Scientist: What surface does this nanobody cover on its target, a flagellar synthesis protein from Oxalobacteraceae?

The target sequence is: MDSHEVLSLYESVADITRQMLDAARVGNWEQLAELESRCSTQVAMIKDGEPSAAMTGVVRERKVKIIRKILEDDRQIRDITEPWMARLTTIMNNASNDRNAAQTNPTS

The starting nanobody is: QVQLVESGGALVQPGGSLRLSCAASGFTGDPIIMRWYRQAPGKEREWVAGMFAIDGVTSYEDSVKGRFTISRDDARNTVYLQMNSLKPEDTAVYYCNVLSSRNYWGQGTQVTVSS

Predicted structure:
């Protein structure tokens, strides 16, 4: 895979990440989850196709700029979603603990 | 099974330094983004730093820039947070988070900055 193809994959990840941010802002959690799955697929393609030799010069600078956009959008997604996910995790853990406690029976 | 285990939290004086570690195991997919969060008592968990796994590009929350550094050791599957010039405001439980196929969370390590 040449450097233009690799940059195109990074640009695709950046576009998917922006869509994830848009979904998080309107609370479309189902679309967010779908987009996260697509994002994972695209990153796997980069990992499999990117040459092991480091990119240099202008191509590397462009790649770094794209990645910084991804990280900034990811940060904003997590700032929106993390408080909600922490509450949900607590609720699910309490429900699981209650179910486990009720089902745990020391019988002989 | 995926596990993230943080360590290195301690009680330190203001101006001090700590290095947190996050040992990762059980991943079937490659990490995409590695992050540190923190949660002070009575507050919501907040993002501190992030790193893109493939290229190692980093970003930081404004209040920690220049003081904290996220890094990793690929051979050990470990993510680090070097914290310098610590302030009482940095007191929190620090959590490691890794995005791969899903977001995975560690259980946290307590950092207390107090005289």
């Amino acid at each position: 895979m040449d450097s233009h193809e690799v940059l195109s994959l990074y640009e695709s990840v950046a576009d998917i990440t922006r869509q994830m941010l848009d979904a998080a802002r309107v609370g479309n959690w189902e679309q967010l989850a779908e987009l996260e799955s697509r994002c994972s697929t695209q990153v796997a393609m980069i990992k499999d196709g990117e040459p092991s030799a480091a990119m240099t010069g202008v191509v590397r600078e462009r790649k770094v700029k794209i990645i910084r956009k991804i990280l900034e959008d990811d940060r904003q997604i997590r700032d929106i979603t993390e408080p909600w996910m922490a509450r949900l995790t607590t609720i699910m853990n309490n429900a699981s603990n209650d179910r486990n406690a009720a089902q745990t029976n020391p019988t002989s | 099974q995926v596990q993230l285990v943080e360590s290195g939290g301690a009680l330190v004086q203001p101006g001090g330094s700590l290095r947190l570690s996050c040992a990762a195991s059980g991943f079937t997919g490659d990490p995409i983004i590695m992050r540190w969060y923190r949660q002070a008592p009575g507050k919501e968990r907040e993002w501190v730093a992030g790193m893109f796994a493939i290229d190692g590009v980093t970003s930081y929350e404004d209040s920690v820039k220049g003081r904290f550094t996220i890094s990793r050791d690929d051979a050990r599957n470990t993510v680090y947070l070097q914290m310098n010039s610590l302030k009482p405001e940095d007191t929190a439980v620090y959590y490691c988070n890794v995005l791969s196929s899903r977001n995975y969370w560690g259980q946290g390590t307590q950092v207390t900055v107090s005289s």

Colleague: It covers a helical face where the target's hydrophobic Ile46, Ile67, Ile70 and Leu71 lie among charged residues such as Lys47, Lys63, Asp74 and Arg78. The binder meets it with the CDR1 and CDR2 loops and part of its framework. Numbering is sequential along each chain, not by an antibody scheme. Structures and outcomes alike are computed, not measured, with each effect reflecting how a structure prediction model scores the interface. Every trial modifies the best design so far, the template, and is compared with it.

Scientist: What happens with I54F and V57M, both in CDR2?

Colleague: The pair scores far below the template. Binder Ile54 rests against target Ile46 and Lys47, and binder Val57 against target Val64 and Ile67. The variant cannot be placed reliably. Both replacements are hydrophobic, so size or shape may be the trouble, though neither change is isolated.

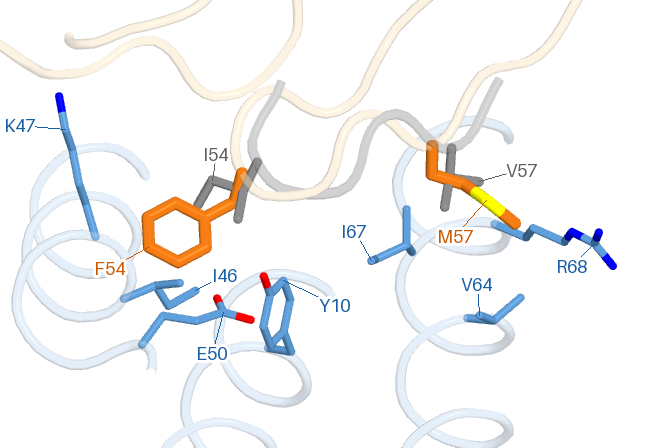
I54F and V57M near target Ile46, Lys47, Val64 and Ile67, with old side chains gray, new ones orange and target residues blue. In every panel, a dashed line is a polar contact in that particular model; the description keeps to bonds found in a majority of the models.

Scientist: What about D30E, I33R and R35D in CDR1?

Colleague: That is a far poorer predicted binder. In the template, binder Asp30 and Arg35 form salt bridges with target Lys47 and Asp74 respectively, while binder Ile33 lies against target Leu71 and Asp74. No dependable arrangement emerges afterward. Plausibly, an acid facing Asp74 and a charge beside Leu71 are both unwelcome.

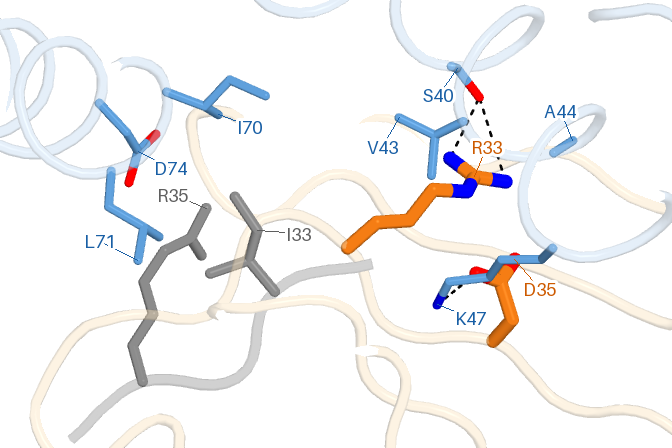
I33R and R35D beside target Ile70, Leu71 and Asp74.

Scientist: And I33H, I54H and D55E together?

Colleague: They are far inferior by the score. Histidines replace two hydrophobic contact residues, and glutamate lengthens binder Asp55, which pairs with target Lys63 and touches target Ile67. The modelled complex is too uncertain to show which change matters.

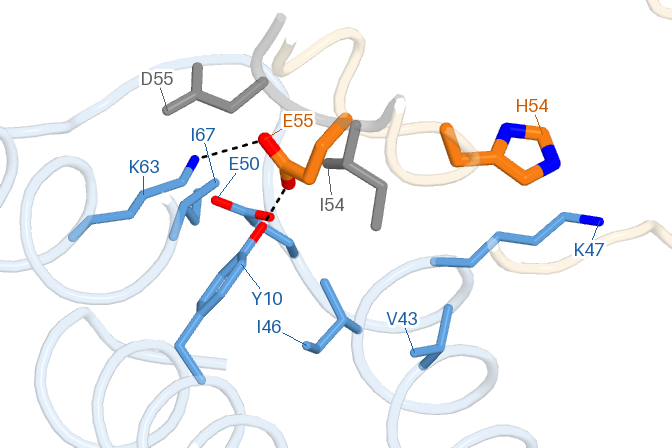
D55E and I54H near target Ile46, Lys47, Lys63 and Ile67.

Scientist: How do I32R, I33L and S100Y fare?

Colleague: This design scores below the template. Binder Arg32 keeps the contact with target Ser40 and adds Val43, but binder Leu33 holds only target Asp74, losing Leu71. Position 100, in CDR3, has no lasting contact either way. The binder shifts, and its Tyr37 leaves target Arg78. Those losses may outweigh the gain.

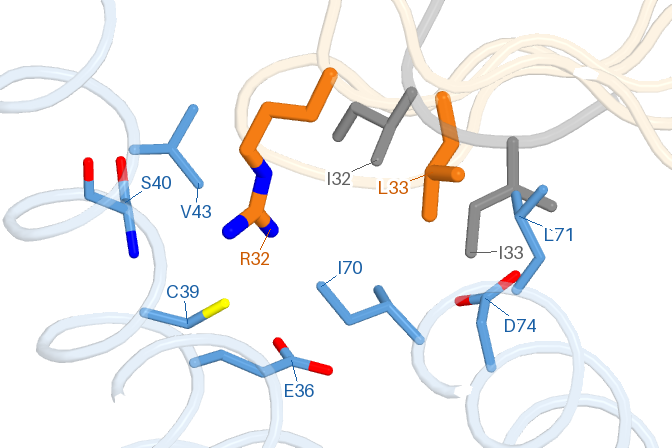
I32R and I33L with target Ser40, Val43, Leu71 and Asp74.

Scientist: What does I33A do alone?

Colleague: It is expected to give a much weaker binder. The model finds no convincing placement for it. Alanine's methyl group probably cannot reach across target Leu71 and Asp74 as isoleucine does, which suggests that binder Ile33 anchors the interface.

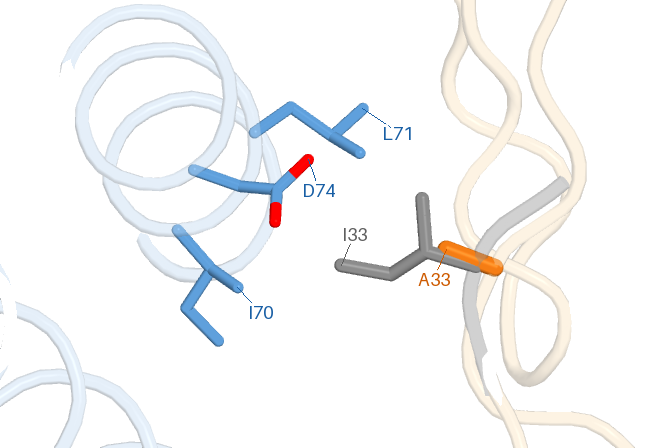
I33A laid onto the earlier design's pose, by target Ile70, Leu71 and Asp74.

Scientist: And I33L with the CDR3 changes S101G and N103D?

Colleague: The combination scores far below the template. Binder Ser101 has no stable partner beforehand, and Asn103 only grazes target Glu36 and Arg78. Afterward the binding geometry is uncertain. Leucine's different branching may fit target Leu71 poorly, but the CDR3 changes could contribute too.

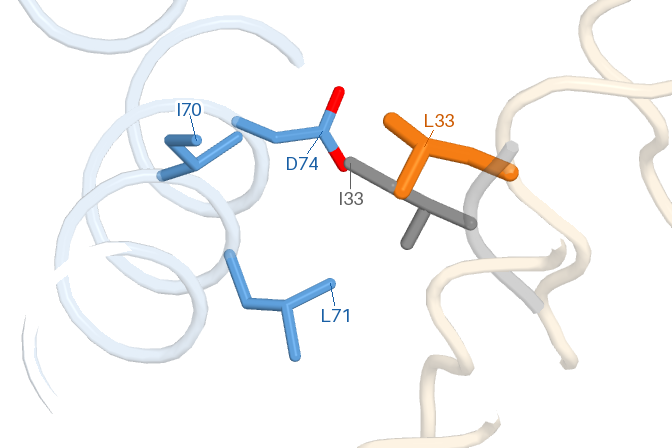
I33L beside target Ile70, Leu71 and Asp74.

Scientist: What comes of V57H, T58Y and S59G in CDR2?

Colleague: A much poorer predicted binder results. In the template, Val57 supplies hydrophobic contact, Thr58 has a backbone hydrogen bond to target Arg68, and Ser59 brushes target Leu71. With three neighbors replaced and no trustworthy structure, the cause stays open.

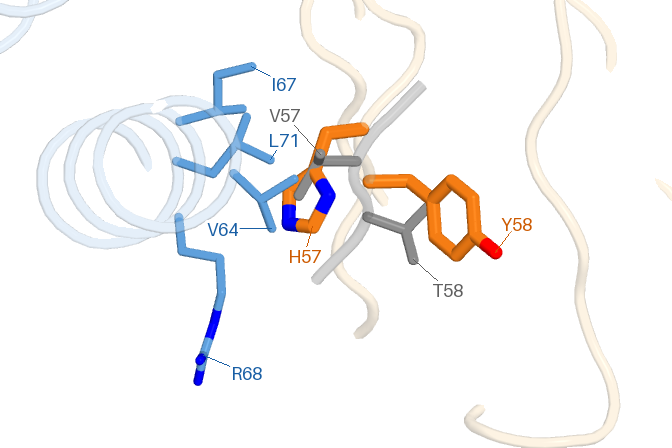
V57H and T58Y near target Val64, Ile67, Arg68 and Leu71.

Scientist: How about G29S, I32V and S101R?

Colleague: This is a better predicted binder, and it becomes the template. Binder Val32, though smaller than isoleucine, meets target Val43 as well as Ser40. Two previously unengaged binder positions come close: Ser29 skims target Ser40, and Arg101 skims target Glu36, Ser37 and Ser40. Binder Asp55 also gains a hydrogen bond to target Tyr10. The loops may sit more snugly, but no single change can take the credit.

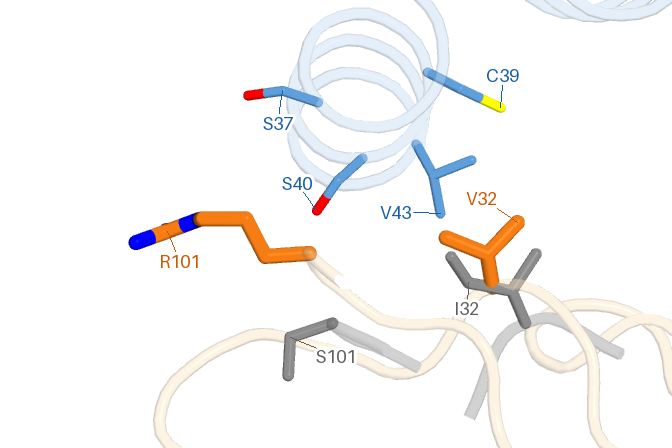
I32V and S101R with target Ser37, Cys39, Ser40 and Val43.

Scientist: What does V57Y do to that template?

Colleague: It scores far below it. Binder Val57 touches target Ile67 and Arg68, and tyrosine adds target Val64, Leu71 and a hydrogen bond to Arg68. However, the binder moves, and its Asp55 loses both the bond to target Tyr10 and contact with Ile67. The ring seems to gain contacts at its neighbor's expense.

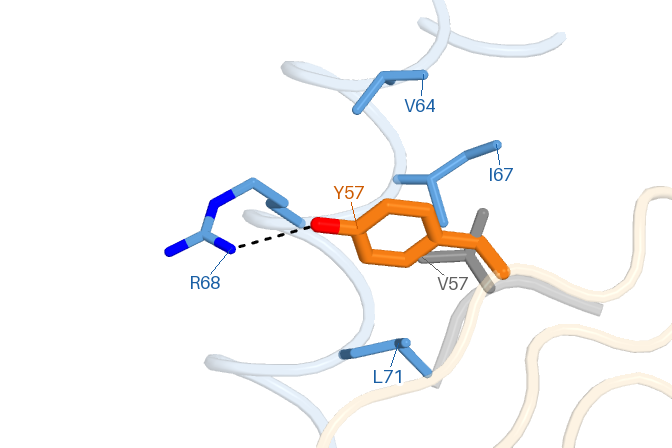
V57Y among target Val64, Ile67, Arg68 and Leu71.

Scientist: And V32W, R35W and M51I?

Colleague: By the score, that set is far inferior. Bulky rings replace binder Val32, beside target Ser40 and Val43, and binder Arg35, the salt-bridge partner of target Asp74. Binder Met51 only grazes target Leu71. The variant has no reliable placement, so crowding and lost charge pairing are only inferences.

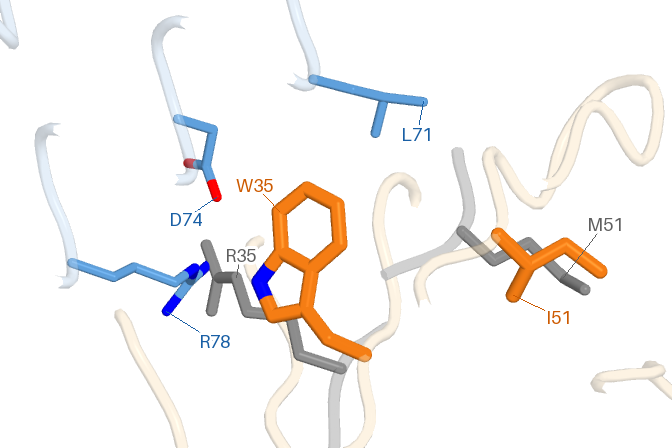
R35W and M51I near target Leu71, Asp74 and Arg78.

Scientist: What is the effect of I54L?

Colleague: It scores above the template and is carried forward. Binder Ile54 contacts target Val43, Ile46 and Lys47, while leucine keeps the latter two. Elsewhere, binder Arg101 gains a hydrogen bond to target Ser37. The local contacts do not explain the gain, though different branching at the same size might let the binder settle differently.

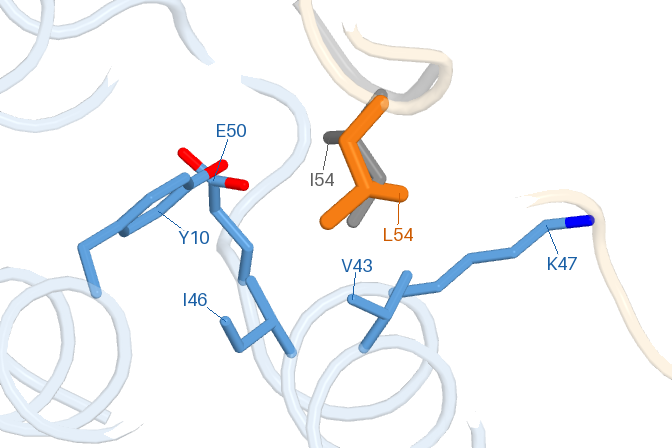
I54L beside target Val43, Ile46 and Lys47.

Scientist: With binder Leu54 in place, how does V57Y fare?

Colleague: It is again expected to be a much weaker binder. Tyrosine keeps target Ile67 and trades Arg68 for Val64 and Leu71. Binder Leu54 now reaches target Tyr10, but binder Asp55 loses its contact and hydrogen bond there. Losing that bond in both backgrounds suggests that the ring disturbs CDR2.

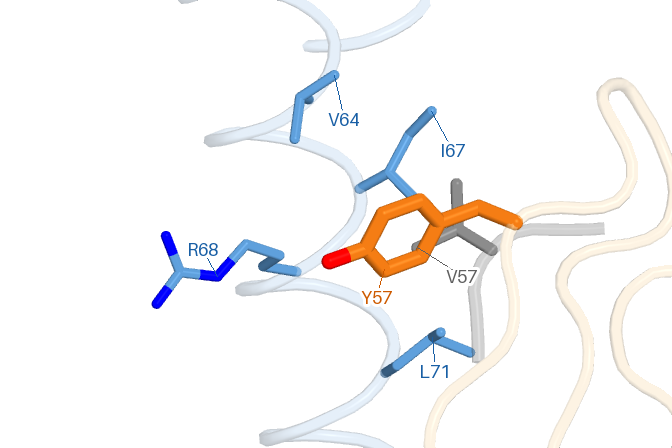
V57Y with target Val64, Ile67, Arg68 and Leu71.

Scientist: What about P31V, L99T and S100T?

Colleague: They make a poorer predicted binder. Binder positions 31 and 100 keep their faint contacts, but where Leu99 leans on target Glu36, the shorter threonine merely brushes target Arg78. Binder Asn103 loses its hydrogen bond to Glu36, and binder Tyr37 its contact with Arg78. A loosened CDR3 is a plausible cause.

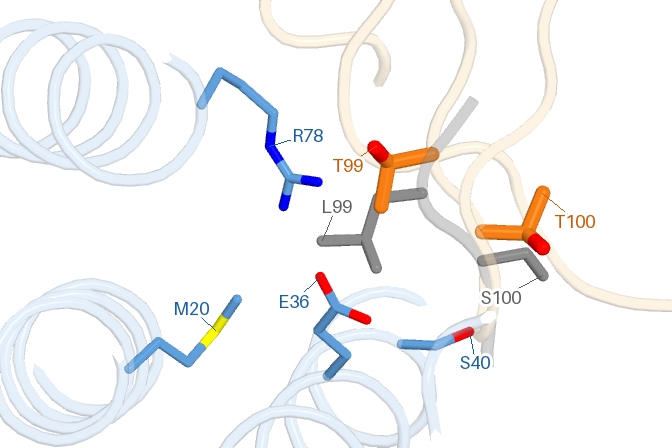
L99T and S100T near target Glu36, Ser40 and Arg78.

Scientist: And V57R by itself?

Colleague: That variant scores far below the template. A long, positive side chain replaces the valine beside target Ile67 and Arg68, and no credible complex emerges. Repulsion from Arg68 may contribute, but size is the common thread, since every replacement tried here is larger than valine.

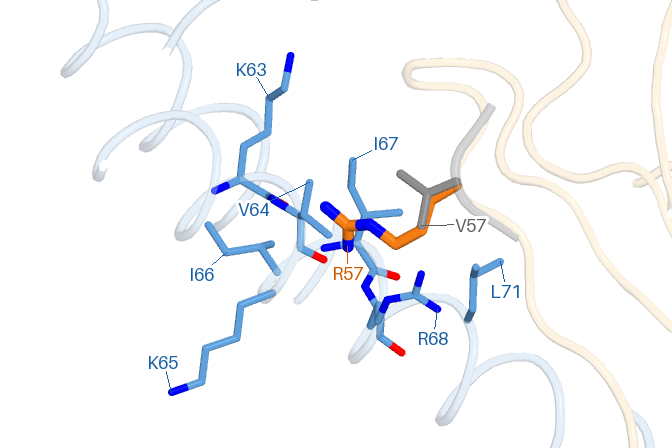
V57R laid onto the earlier design's pose, near target Val64, Ile67 and Arg68.

Scientist: How do V32W and R101L compare?

Colleague: The pair is inferior by the score. Tryptophan touches the same target residues as valine, Cys39, Ser40 and Val43, while leucine cannot make binder Arg101's hydrogen bond to target Ser37. Binder Val57 gains target Val64, but binder Phe52, Asp55 and Ser59 lose packing against target Val13, Tyr10 and Leu71 respectively. Either change might be unsettling the wider fit.

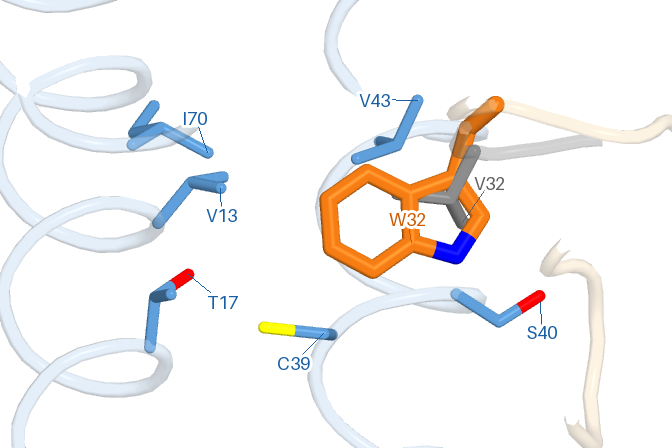
V32W among target Val13, Cys39, Ser40 and Val43.

Scientist: What happens with D30P and Y104F?

Colleague: This design is expected to be a stronger binder and becomes the template. Binder Pro30 gives up the salt bridge to target Lys47, yet stays against that residue and adds target Ala44. Position 104 makes no lasting contact before or after. Binder Arg101 gains a backbone-to-backbone hydrogen bond with target Ser37, plus a backbone hydrogen bond and packing with Ser40. Proline may stiffen CDR1 usefully, although its effect is not isolated.

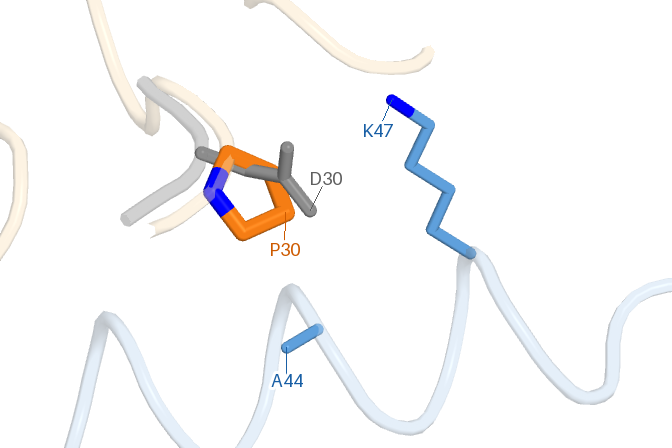
D30P beside target Ala44 and Lys47.

Scientist: What does S100K do in CDR3?

Colleague: It scores below the template. Serine and lysine both just skim target Ser40, but binder Arg101 loses hydrogen bonds to target Ser40 and Thr41, and binder Trp105 parts from target Glu82. The cost appears indirect, perhaps through the loop's shape.

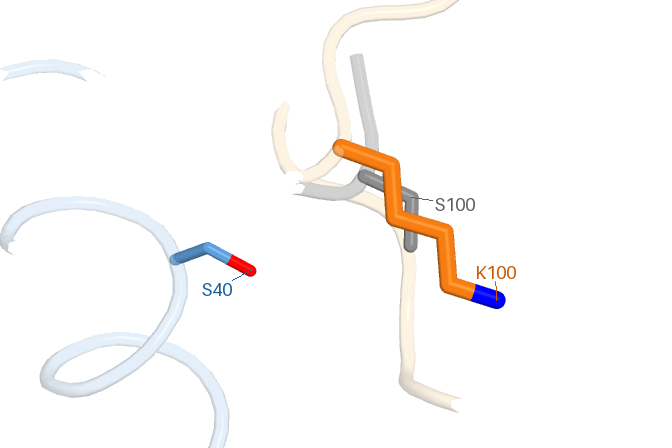
S100K next to target Ser40.

Scientist: And L54E with R101G?

Colleague: Together they give a far poorer predicted binder. Binder Leu54 here covers target Val43, Ile46 and Lys47, whereas glutamate keeps only Lys47 and sits near the like charge of target Glu50. Binder Gly101 retains the backbone bonds to target Ser37 and Ser40, but loses arginine's other bonds to Ser37 and Thr41 and its packing against Ser40. Both changes could be costly.

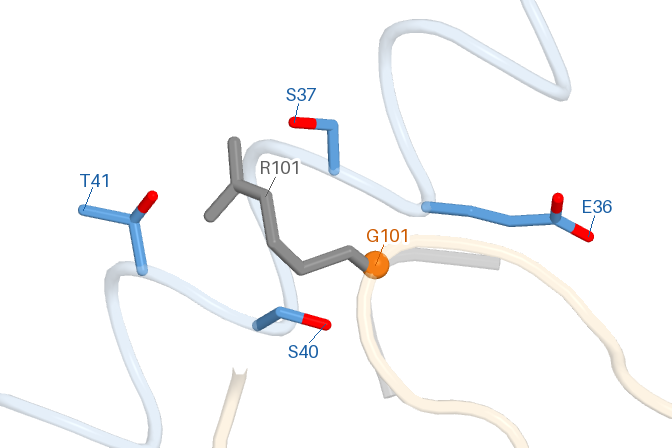
R101G with target Glu36, Ser37, Ser40 and Thr41.

Scientist: How does D55Y fare?

Colleague: It is far inferior by the score. Binder Asp55 forms a salt bridge with target Lys63, hydrogen-bonds to Tyr10 and lies against Ile67. With tyrosine, the model cannot settle on a binding mode. The small acid's partnerships apparently outweigh its closeness to target Glu50.

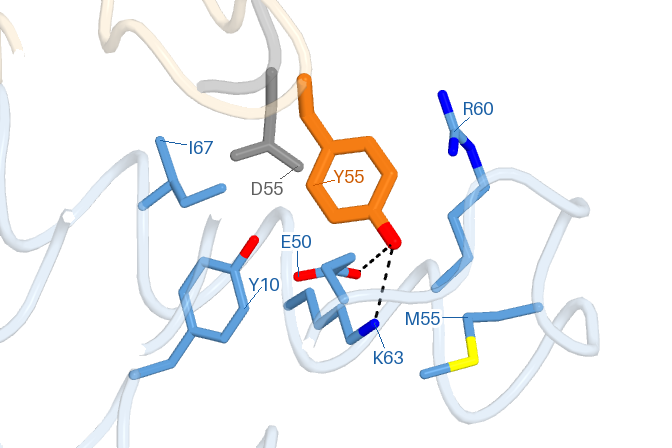
D55Y near target Tyr10, Glu50, Lys63 and Ile67.

Scientist: Which design is best overall?

Colleague: The one carrying G29S, D30P, I32V, I54L, S101R and Y104F. It scores far above the start, and its interface is predicted with confidence.

Its sequence is: QVQLVESGGALVQPGGSLRLSCAASGFTSPPVIMRWYRQAPGKEREWVAGMFALDGVTSYEDSVKGRFTISRDDARNTVYLQMNSLKPEDTAVYYCNVLSRRNFWGQGTQVTVSS

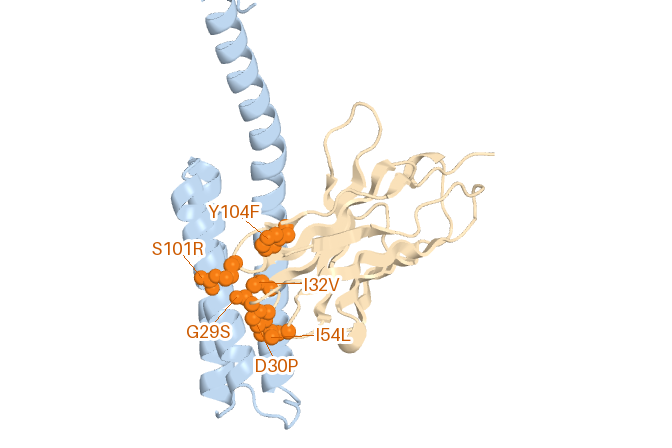
The whole final complex, with the target pale blue, the binder pale orange and side chains that differ from the start as orange spheres.

Scientist: So what does this target want from a binder?

Colleague: The predictions favor closely fitted hydrophobic side chains at the center: binder Ile33 on target Leu71, Leu54 on target Val43 and Ile46, and a compact Val57 on target Ile67. Single changes support each of these. Binder Phe52 covers target Val13, Ile67 and Ile70, and framework Tyr37, Arg45, Trp47 and Trp105 cover target Arg75, Arg78 and Glu82, though none of those is varied.

Around that center, they favor matched polar partners: binder Asp55 for target Lys63 and Tyr10, Arg35 for target Asp74, and Arg101 for target Ser37, Ser40 and Thr41. Small nonpolar residues appear to suit binder positions 30 and 32, and leucine position 99. Except for Asp55, that evidence comes from combined changes.

The predictions argue against shrinking binder position 33, enlarging 57, or putting tyrosine at 55 or lysine at 100, and less directly against polar or aromatic residues at 54. Extra contacts at one position are not favored when they cost the neighbors theirs.